Editing a nanobody against a MoaD/ThiS family protein

The target was a MoaD/ThiS family protein from a Spirochaetota bacterium: MFKKKEIEIKVKLYSGLHKDASIDRYNPDEGYILKIPKGSRVRYVVKQLGLPDIYSLAYFCNGQRIGIFTKLREGDELSCFRPSGGG

The starting nanobody, numbered sequentially rather than by an antibody scheme, was: QVQLVESGGGLVQAGGTLKLSCAASGSTSGIILMAWYRQAPGKQRELVASIFNYRDIYYADSVKGRFTISKDNAENTLYLRMNSLKPEDTAVYYCKALAVLYNRLTDYWGQGTQVTVSS

Computed backbone of the complex, before any changes:
Amino acid sequence: MFKKKEIEIKVKLYSGLHKDASIDRYNPDEGYILKIPKGSRVRYVVKQLGLPDIYSLAYFCNGQRIGIFTKLREGDELSCFRPSGGG
Amino acid sequence: QVQLVESGGGLVQAGGTLKLSCAASGSTSGIILMAWYRQAPGKQRELVASIFNYRDIYYADSVKGRFTISKDNAENTLYLRMNSLKPEDTAVYYCKALAVLYNRLTDYWGQGTQVTVSS
């Protein structure tokens, strides 16, 4: 009985973060599909994408606010925002 | 709840201009992004333009230089000014708001406004 070593997730980058990840042709609605090791956490993903200030970003998984250390599962949708202070 | 009501659609000849509006009401303080989508008959809905925090703007390549998104925060109204319209811009245009309410990220959609561009 083989278990998958990788999972597939969708990453949606907002606030211009796709430019920091060097993704030139990025549609925010479609996001970016990644295959990552099973058991990976948000921190692994955002470091691999080269995002800046990863401990200051806001993260949501399937609409739920999560932290950078949260484990991801097959089919998860991770949304990443740069929290602009407004004002 | 967030409610979105689009207006400003209509019939226009190619090369013409339209300005769409989307009035947001309800729990609007949680809105972090607003966007325009469109759906032509028989096609999938596609993102046209979005605005995050009233200054981070994205445009689809097919509309860059012709369409302008803007938001009036005092009125909670999103706009799309569409210049140099082409027949391929014919679609139902939908307003979307992405909001954080009760620690959840939720999409809210308007009912759409029809834009028809004749050649």
């Amino acid at each position: 009985m083989f278990k998958k070593k990788e999972i597939e997730i969708k990453v949606k980058l907002y606030s211009g973060l796709h430019k920091d990840a060097s993704i030139d042709r990025y549609n925010p609605d479609e996001g970016y599909i990644l295959k990552i090791p099973k058991g990976s956490r948000v921190r692994y993903v955002v470091k691999q994408l080269g995002l800046p200030d990863i401990y200051s970003l806001a993260y949501f998984c399937n609409g739920q606010r999560i932290g950078i250390f949260t484990k991801l599962r097959e089919g998860d949708e991770l949304s990443c925002f740069r929290p602009s202070g407004g004002g | 709840q967030v409610q979105l009501v689009e207006s400003g659609g209509g019939l226009v000849q190619a090369g013409g201009t339209l300005k769409l509006s989307c009035a947001a009401s309800g729990s609007t303080s949680g809105i972090i992004l607003m966007a325009w989508y469109r759906q032509a008959p028989g096609k999938q809905r596609e993102l046209v333009a979005s605005i995050f925090n009233y200054r981070d703007i994205y445009y689809a390549d097919s509309v860059k230089g012709r369409f302008t998104i803007s938001k009036d925060n005092a009125e909670n109204t999103l706009y799309l000014r569409m210049n140099s319209l082409k027949p391929e811009d014919t679609a139902v245009y939908y307003c979307k708001a992405l909001a954080v309410l009760y620690n959840r990220l939720t999409d809210y959609w308007g009912q759409g406004t029809q834009v028809t561009v004749s050649s």

Every structure and binding outcome here was predicted, and none was measured.

The first design made the edit L105S in CDR3, and predicted binding was weaker. L105 had lain against the target's F60, G63 and F81, with a main-chain hydrogen bond to G63. The serine variant could not be placed on the target with confidence. A small hydroxyl side chain would probably leave that aromatic patch uncovered, and the starting design remained the incumbent.

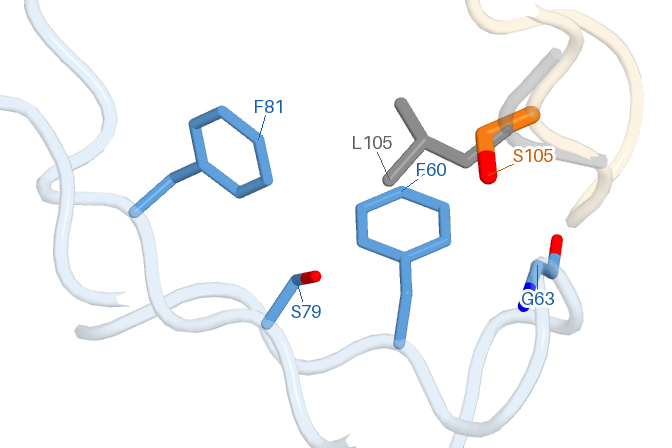
L105S laid onto the earlier pose, with the old side chain in gray, the new one in orange and target F60, G63, S79 and F81 in blue. Dashes in these pictures mark polar contacts in a single prediction; the text counts only contacts that most of the models share.

With Y54H in CDR2, predicted affinity was about unchanged. The tyrosine had only grazed G86 and G87 in the target's C-terminal tail, and the histidine made no persistent contact. There seemed little to lose here in this pose, and Y54 stayed.

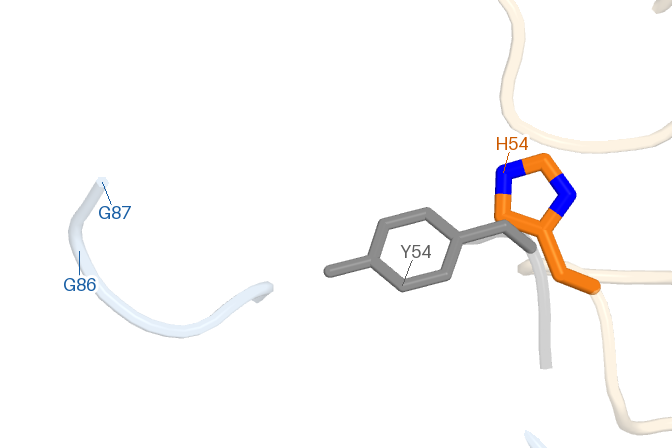
Y54H, shown with target G86 and G87.

L105I had a negative predicted effect. The contacts of leucine with the target's F60, G63 and F81 gave way to an uncertain pose. Isoleucine is just as large and hydrophobic but branches closer to the backbone, which suggested that shape mattered here.

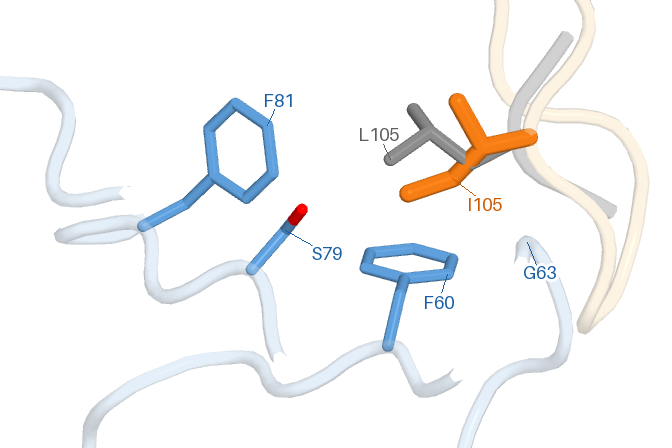
L105I overlaid on the earlier pose, with target F60, G63, S79 and F81.

Computed binding went down with L105F. An aromatic ring might have suited the target phenylalanines that leucine touched, but no reliable complex emerged. The longer, flatter side chain may have fitted poorly while the backbone was paired with G63.

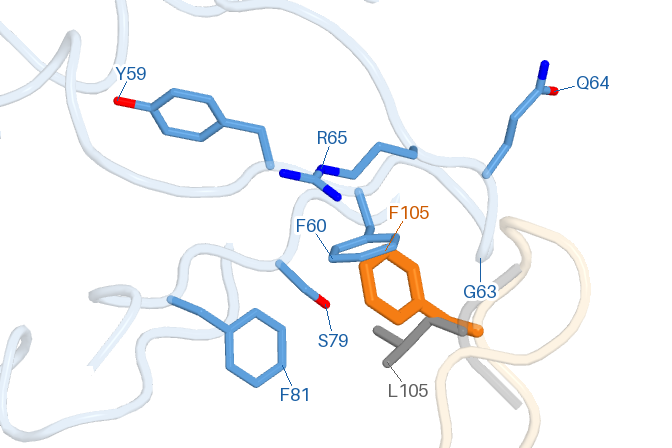
L105F superposed on the earlier pose, with target Y59, F60, G63, Q64, R65, S79 and F81.

The next design carried L105H, and predicted affinity decreased. Its pose was too uncertain to assign contacts. Histidine is both planar and polar, so it was plausibly a poor substitute for leucine against the target's F60 and F81.

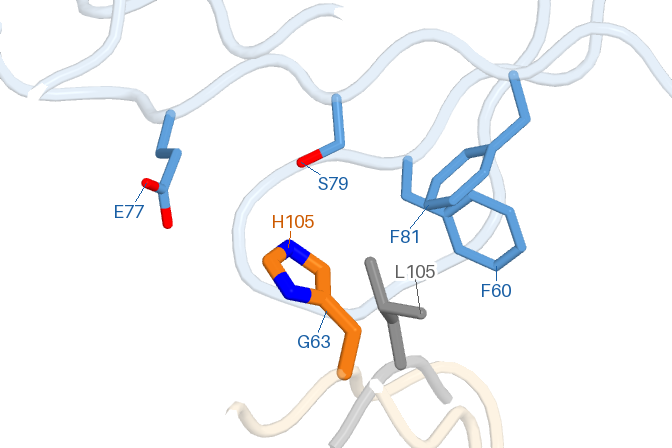
L105H, shown with target F60, G63, E77, S79 and F81.

For L105Y, predicted binding was weaker. Again no dependable pose replaced the leucine's packing. Tyrosine adds a hydroxyl to the ring already tried, and it probably met the same difficulty of fit.

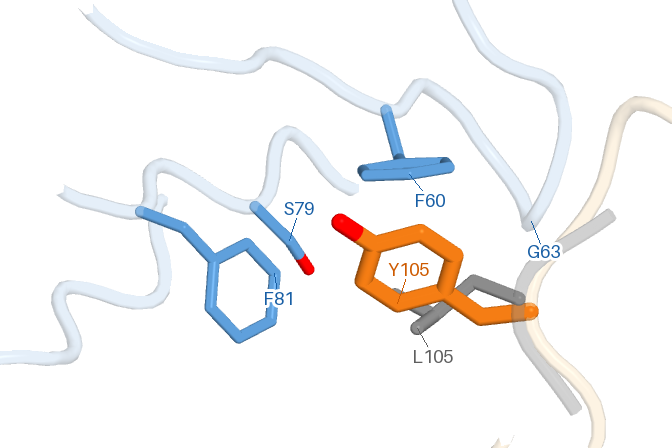
L105Y laid onto the earlier pose, with target F60, G63, S79 and F81.

Elsewhere in CDR3, V100W lowered computed binding. The valine had rested on the target's F60, whereas the tryptophan variant had no well-defined placement. The indole may have been too bulky, though a single substitution could not establish a size limit.

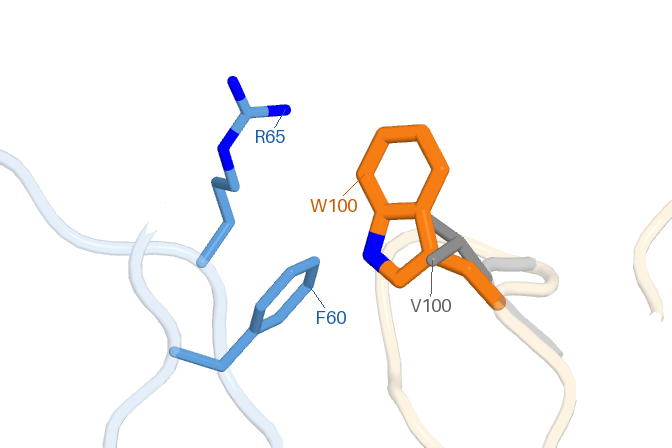
V100W, shown with target F60 and R65.

The predicted effect of L105G was negative, and the pose was unresolved. Glycine could in principle still pair with the target's G63 through its main chain, but it offers nothing to F60 or F81 and loosens the loop. The backbone bond alone was apparently insufficient, so the incumbent was still the starting design.

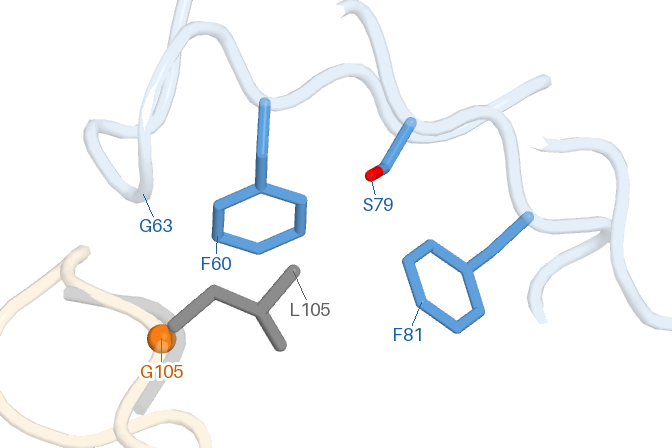
L105G overlaid on the earlier pose, with target F60, G63, S79 and F81.

With N103D in CDR3, predicted affinity increased. The asparagine had leaned on the target's R65, and the aspartate kept that contact while adding a salt bridge. The two side chains are nearly the same shape, so placing a negative charge beside the arginine was the likely source of the gain. This design became the incumbent.

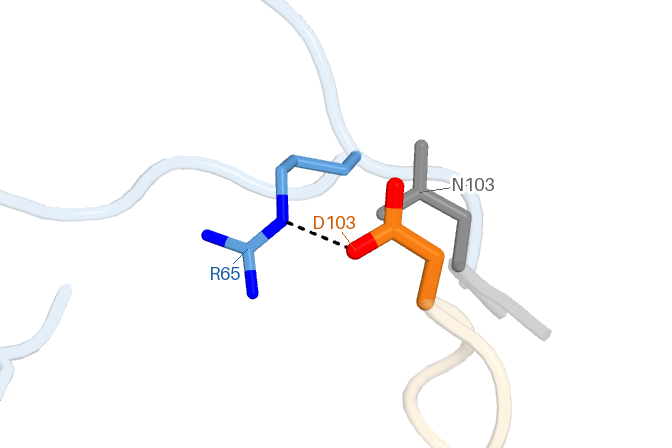
N103D, shown with target R65.

On that background, L105W made predicted binding much weaker. The incumbent's leucine touched the target's F60 and G63 and retained the main-chain bond, while the tryptophan variant could not be positioned reliably. Smaller, larger and differently branched residues had all fallen short, pointing to a close fit for leucine itself.

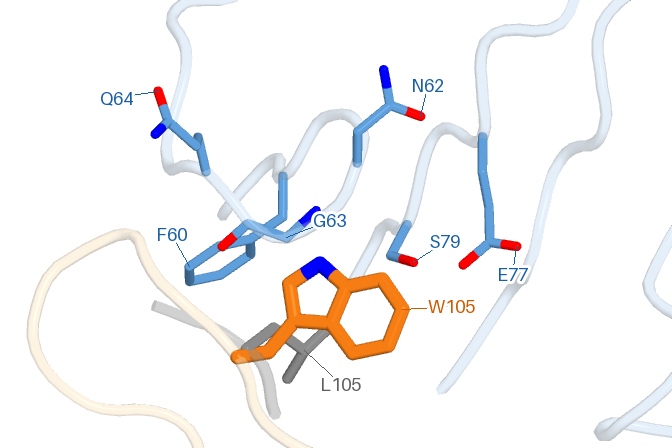
L105W superposed on the earlier pose, with target F60, N62, G63, Q64, E77 and S79.

Computed binding went down sharply with D103G. The edit removed the side chain that had packed and paired with the target's R65, and the model no longer settled on a clear pose. Extra flexibility in CDR3 may have compounded the loss of charge, and D103 was kept.

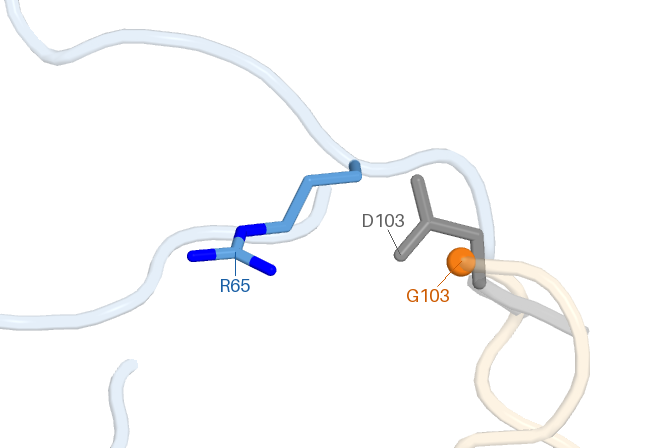
D103G, shown with target R65.

N53D in CDR2 had a positive predicted effect. Neither residue held a consistent contact with the target, so the contacts did not explain it. Longer-range attraction to this lysine- and arginine-rich protein, or a shift in the loop, was possible but unproven. The design carrying D53 and D103 became the incumbent.

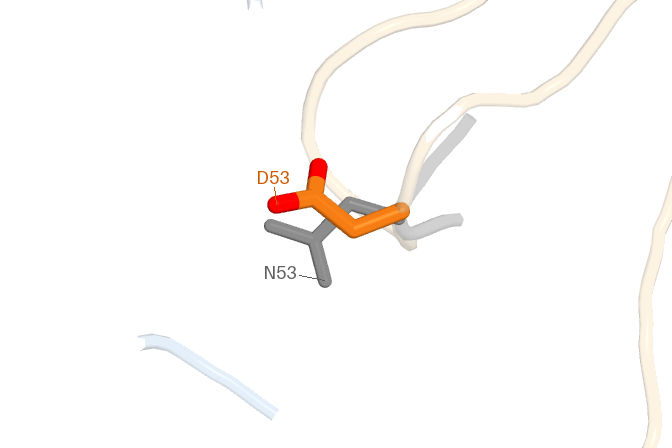
N53D, with no target residue near enough to be drawn.

Predicted affinity decreased with D56Y, also in CDR2. The aspartate had touched the target's S15. Tyrosine kept that contact, reached G16 and made a hydrogen bond to the S15 backbone, so a richer set of contacts accompanied a poorer result. Losing the negative charge may have outweighed them, and D56 stayed.

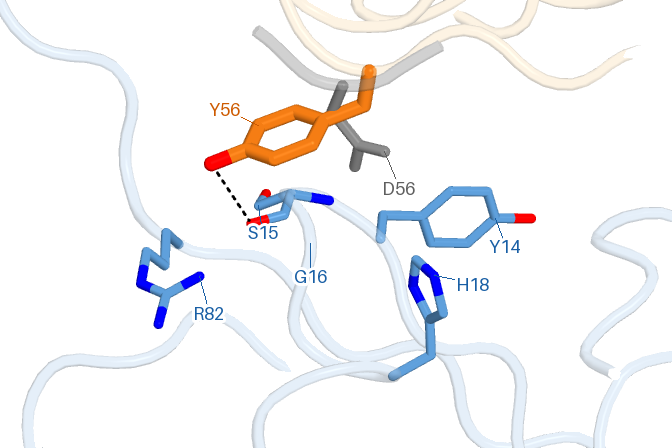
D56Y, shown with target Y14, S15, G16, H18 and R82.

D103A caused a large fall in computed binding. The incumbent's aspartate now showed a main-chain hydrogen bond to the target's R65 alongside its packing and salt bridge, and alanine preserved only the main-chain bond. Together with the asparagine and glycine results, this argued that the carboxylate was what the position needed.

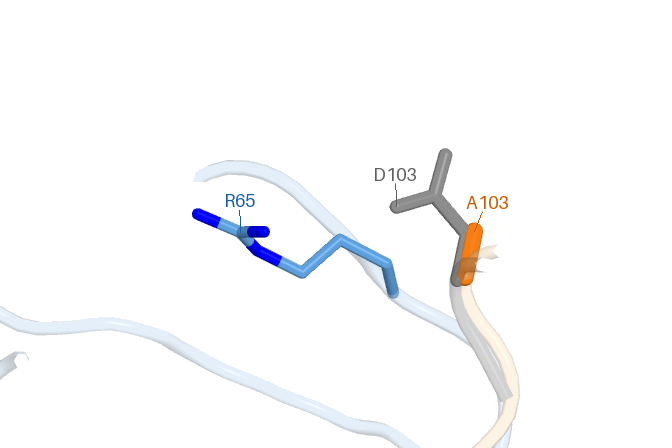
D103A, shown with target R65.

With F52D in CDR2, predicted binding was much stronger. The phenylalanine had lain against the target's S15 and F81, whereas aspartate hydrogen-bonded to the backbone of S15 and G16. A short carboxylate is well suited to exposed amide groups in a loop, and removing the ring may also have let the surfaces settle together. Nearby, the binder's I32 gained contact with Y14 and its Y54 with S15 and R82, while its D56 left S15. The gain probably reflected this rearrangement as well as the new bonding, and the design became the incumbent.

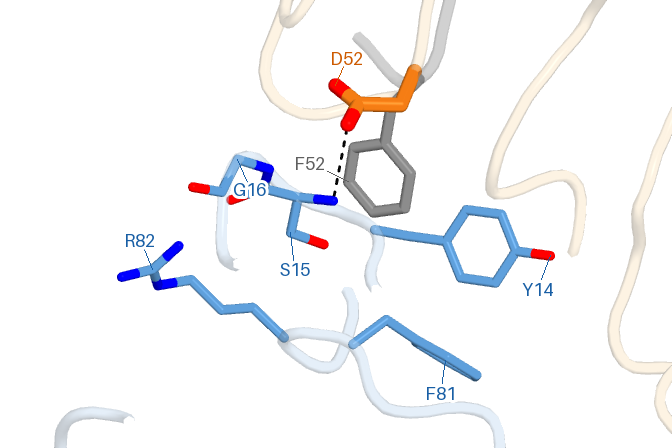
F52D, shown with target Y14, S15, G16, F81 and R82.

D56Y was then tried on this background, and predicted affinity stayed about level. D56 now touched the target's G16, hydrogen-bonded to H18 and formed a salt bridge with K19. Tyrosine exchanged the polar interactions for packing across S15, G16, H18 and K19, apparently an even trade. The effect of this edit thus depended on the residue at position 52, and the incumbent kept D56.

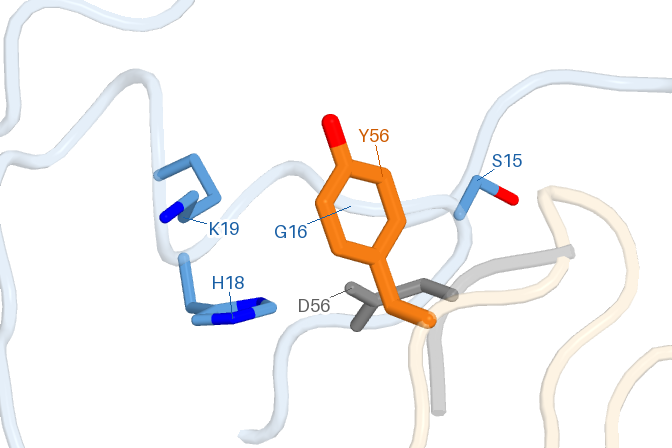
D56Y in the design carrying D52, shown with target S15, G16, H18 and K19.

The best design overall combined F52D, N53D and N103D. Its predicted binding was much stronger than that of the starting nanobody, and its interface was modelled with confidence.

Its sequence was: QVQLVESGGGLVQAGGTLKLSCAASGSTSGIILMAWYRQAPGKQRELVASIDDYRDIYYADSVKGRFTISKDNAENTLYLRMNSLKPEDTAVYYCKALAVLYDRLTDYWGQGTQVTVSS

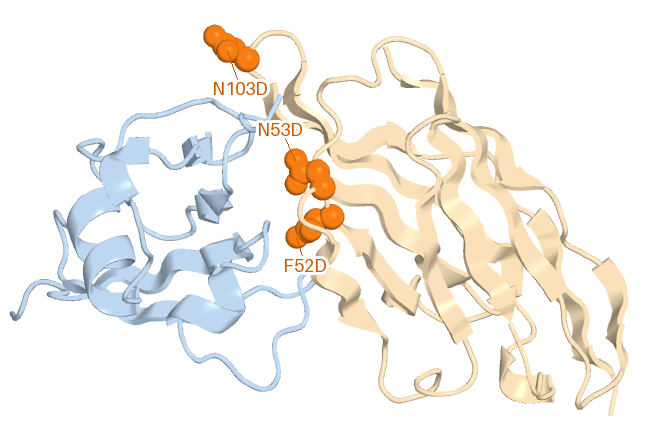
The final complex, with the target in pale blue, the binder in pale orange and the side chains that differ from the start as orange spheres.

The predictions favored a binder that covered the target's aromatic patch with moderately sized aliphatic side chains. L105 and V100 lay on F60 and F81, with L105 also paired to the G63 backbone. I32, L33 and L98 met Y14, although those positions were never edited. Around this patch, the predictions favored aspartate at binder position 103 for R65, at 52 for the S15 and G16 backbone, and, for reasons that remained unclear, at 53. At 56, aspartate reached H18 and K19, but tyrosine did about as well once D52 was present.

The final model also placed the binder's Y54 against S15, R82 and P83, and R104 against Q64. Its Y37, L47, Y58 and D61 engaged the target loop from R25 to D29. The importance of these contacts in the final pose was not tested. The changes that the predictions disfavored were every replacement tried for L105, tryptophan at 100, loss of the carboxylate at 103, and tyrosine at 56 while F52 remained. A bulky aromatic at 52 was itself much less favored than a short acid able to reach the target's backbone.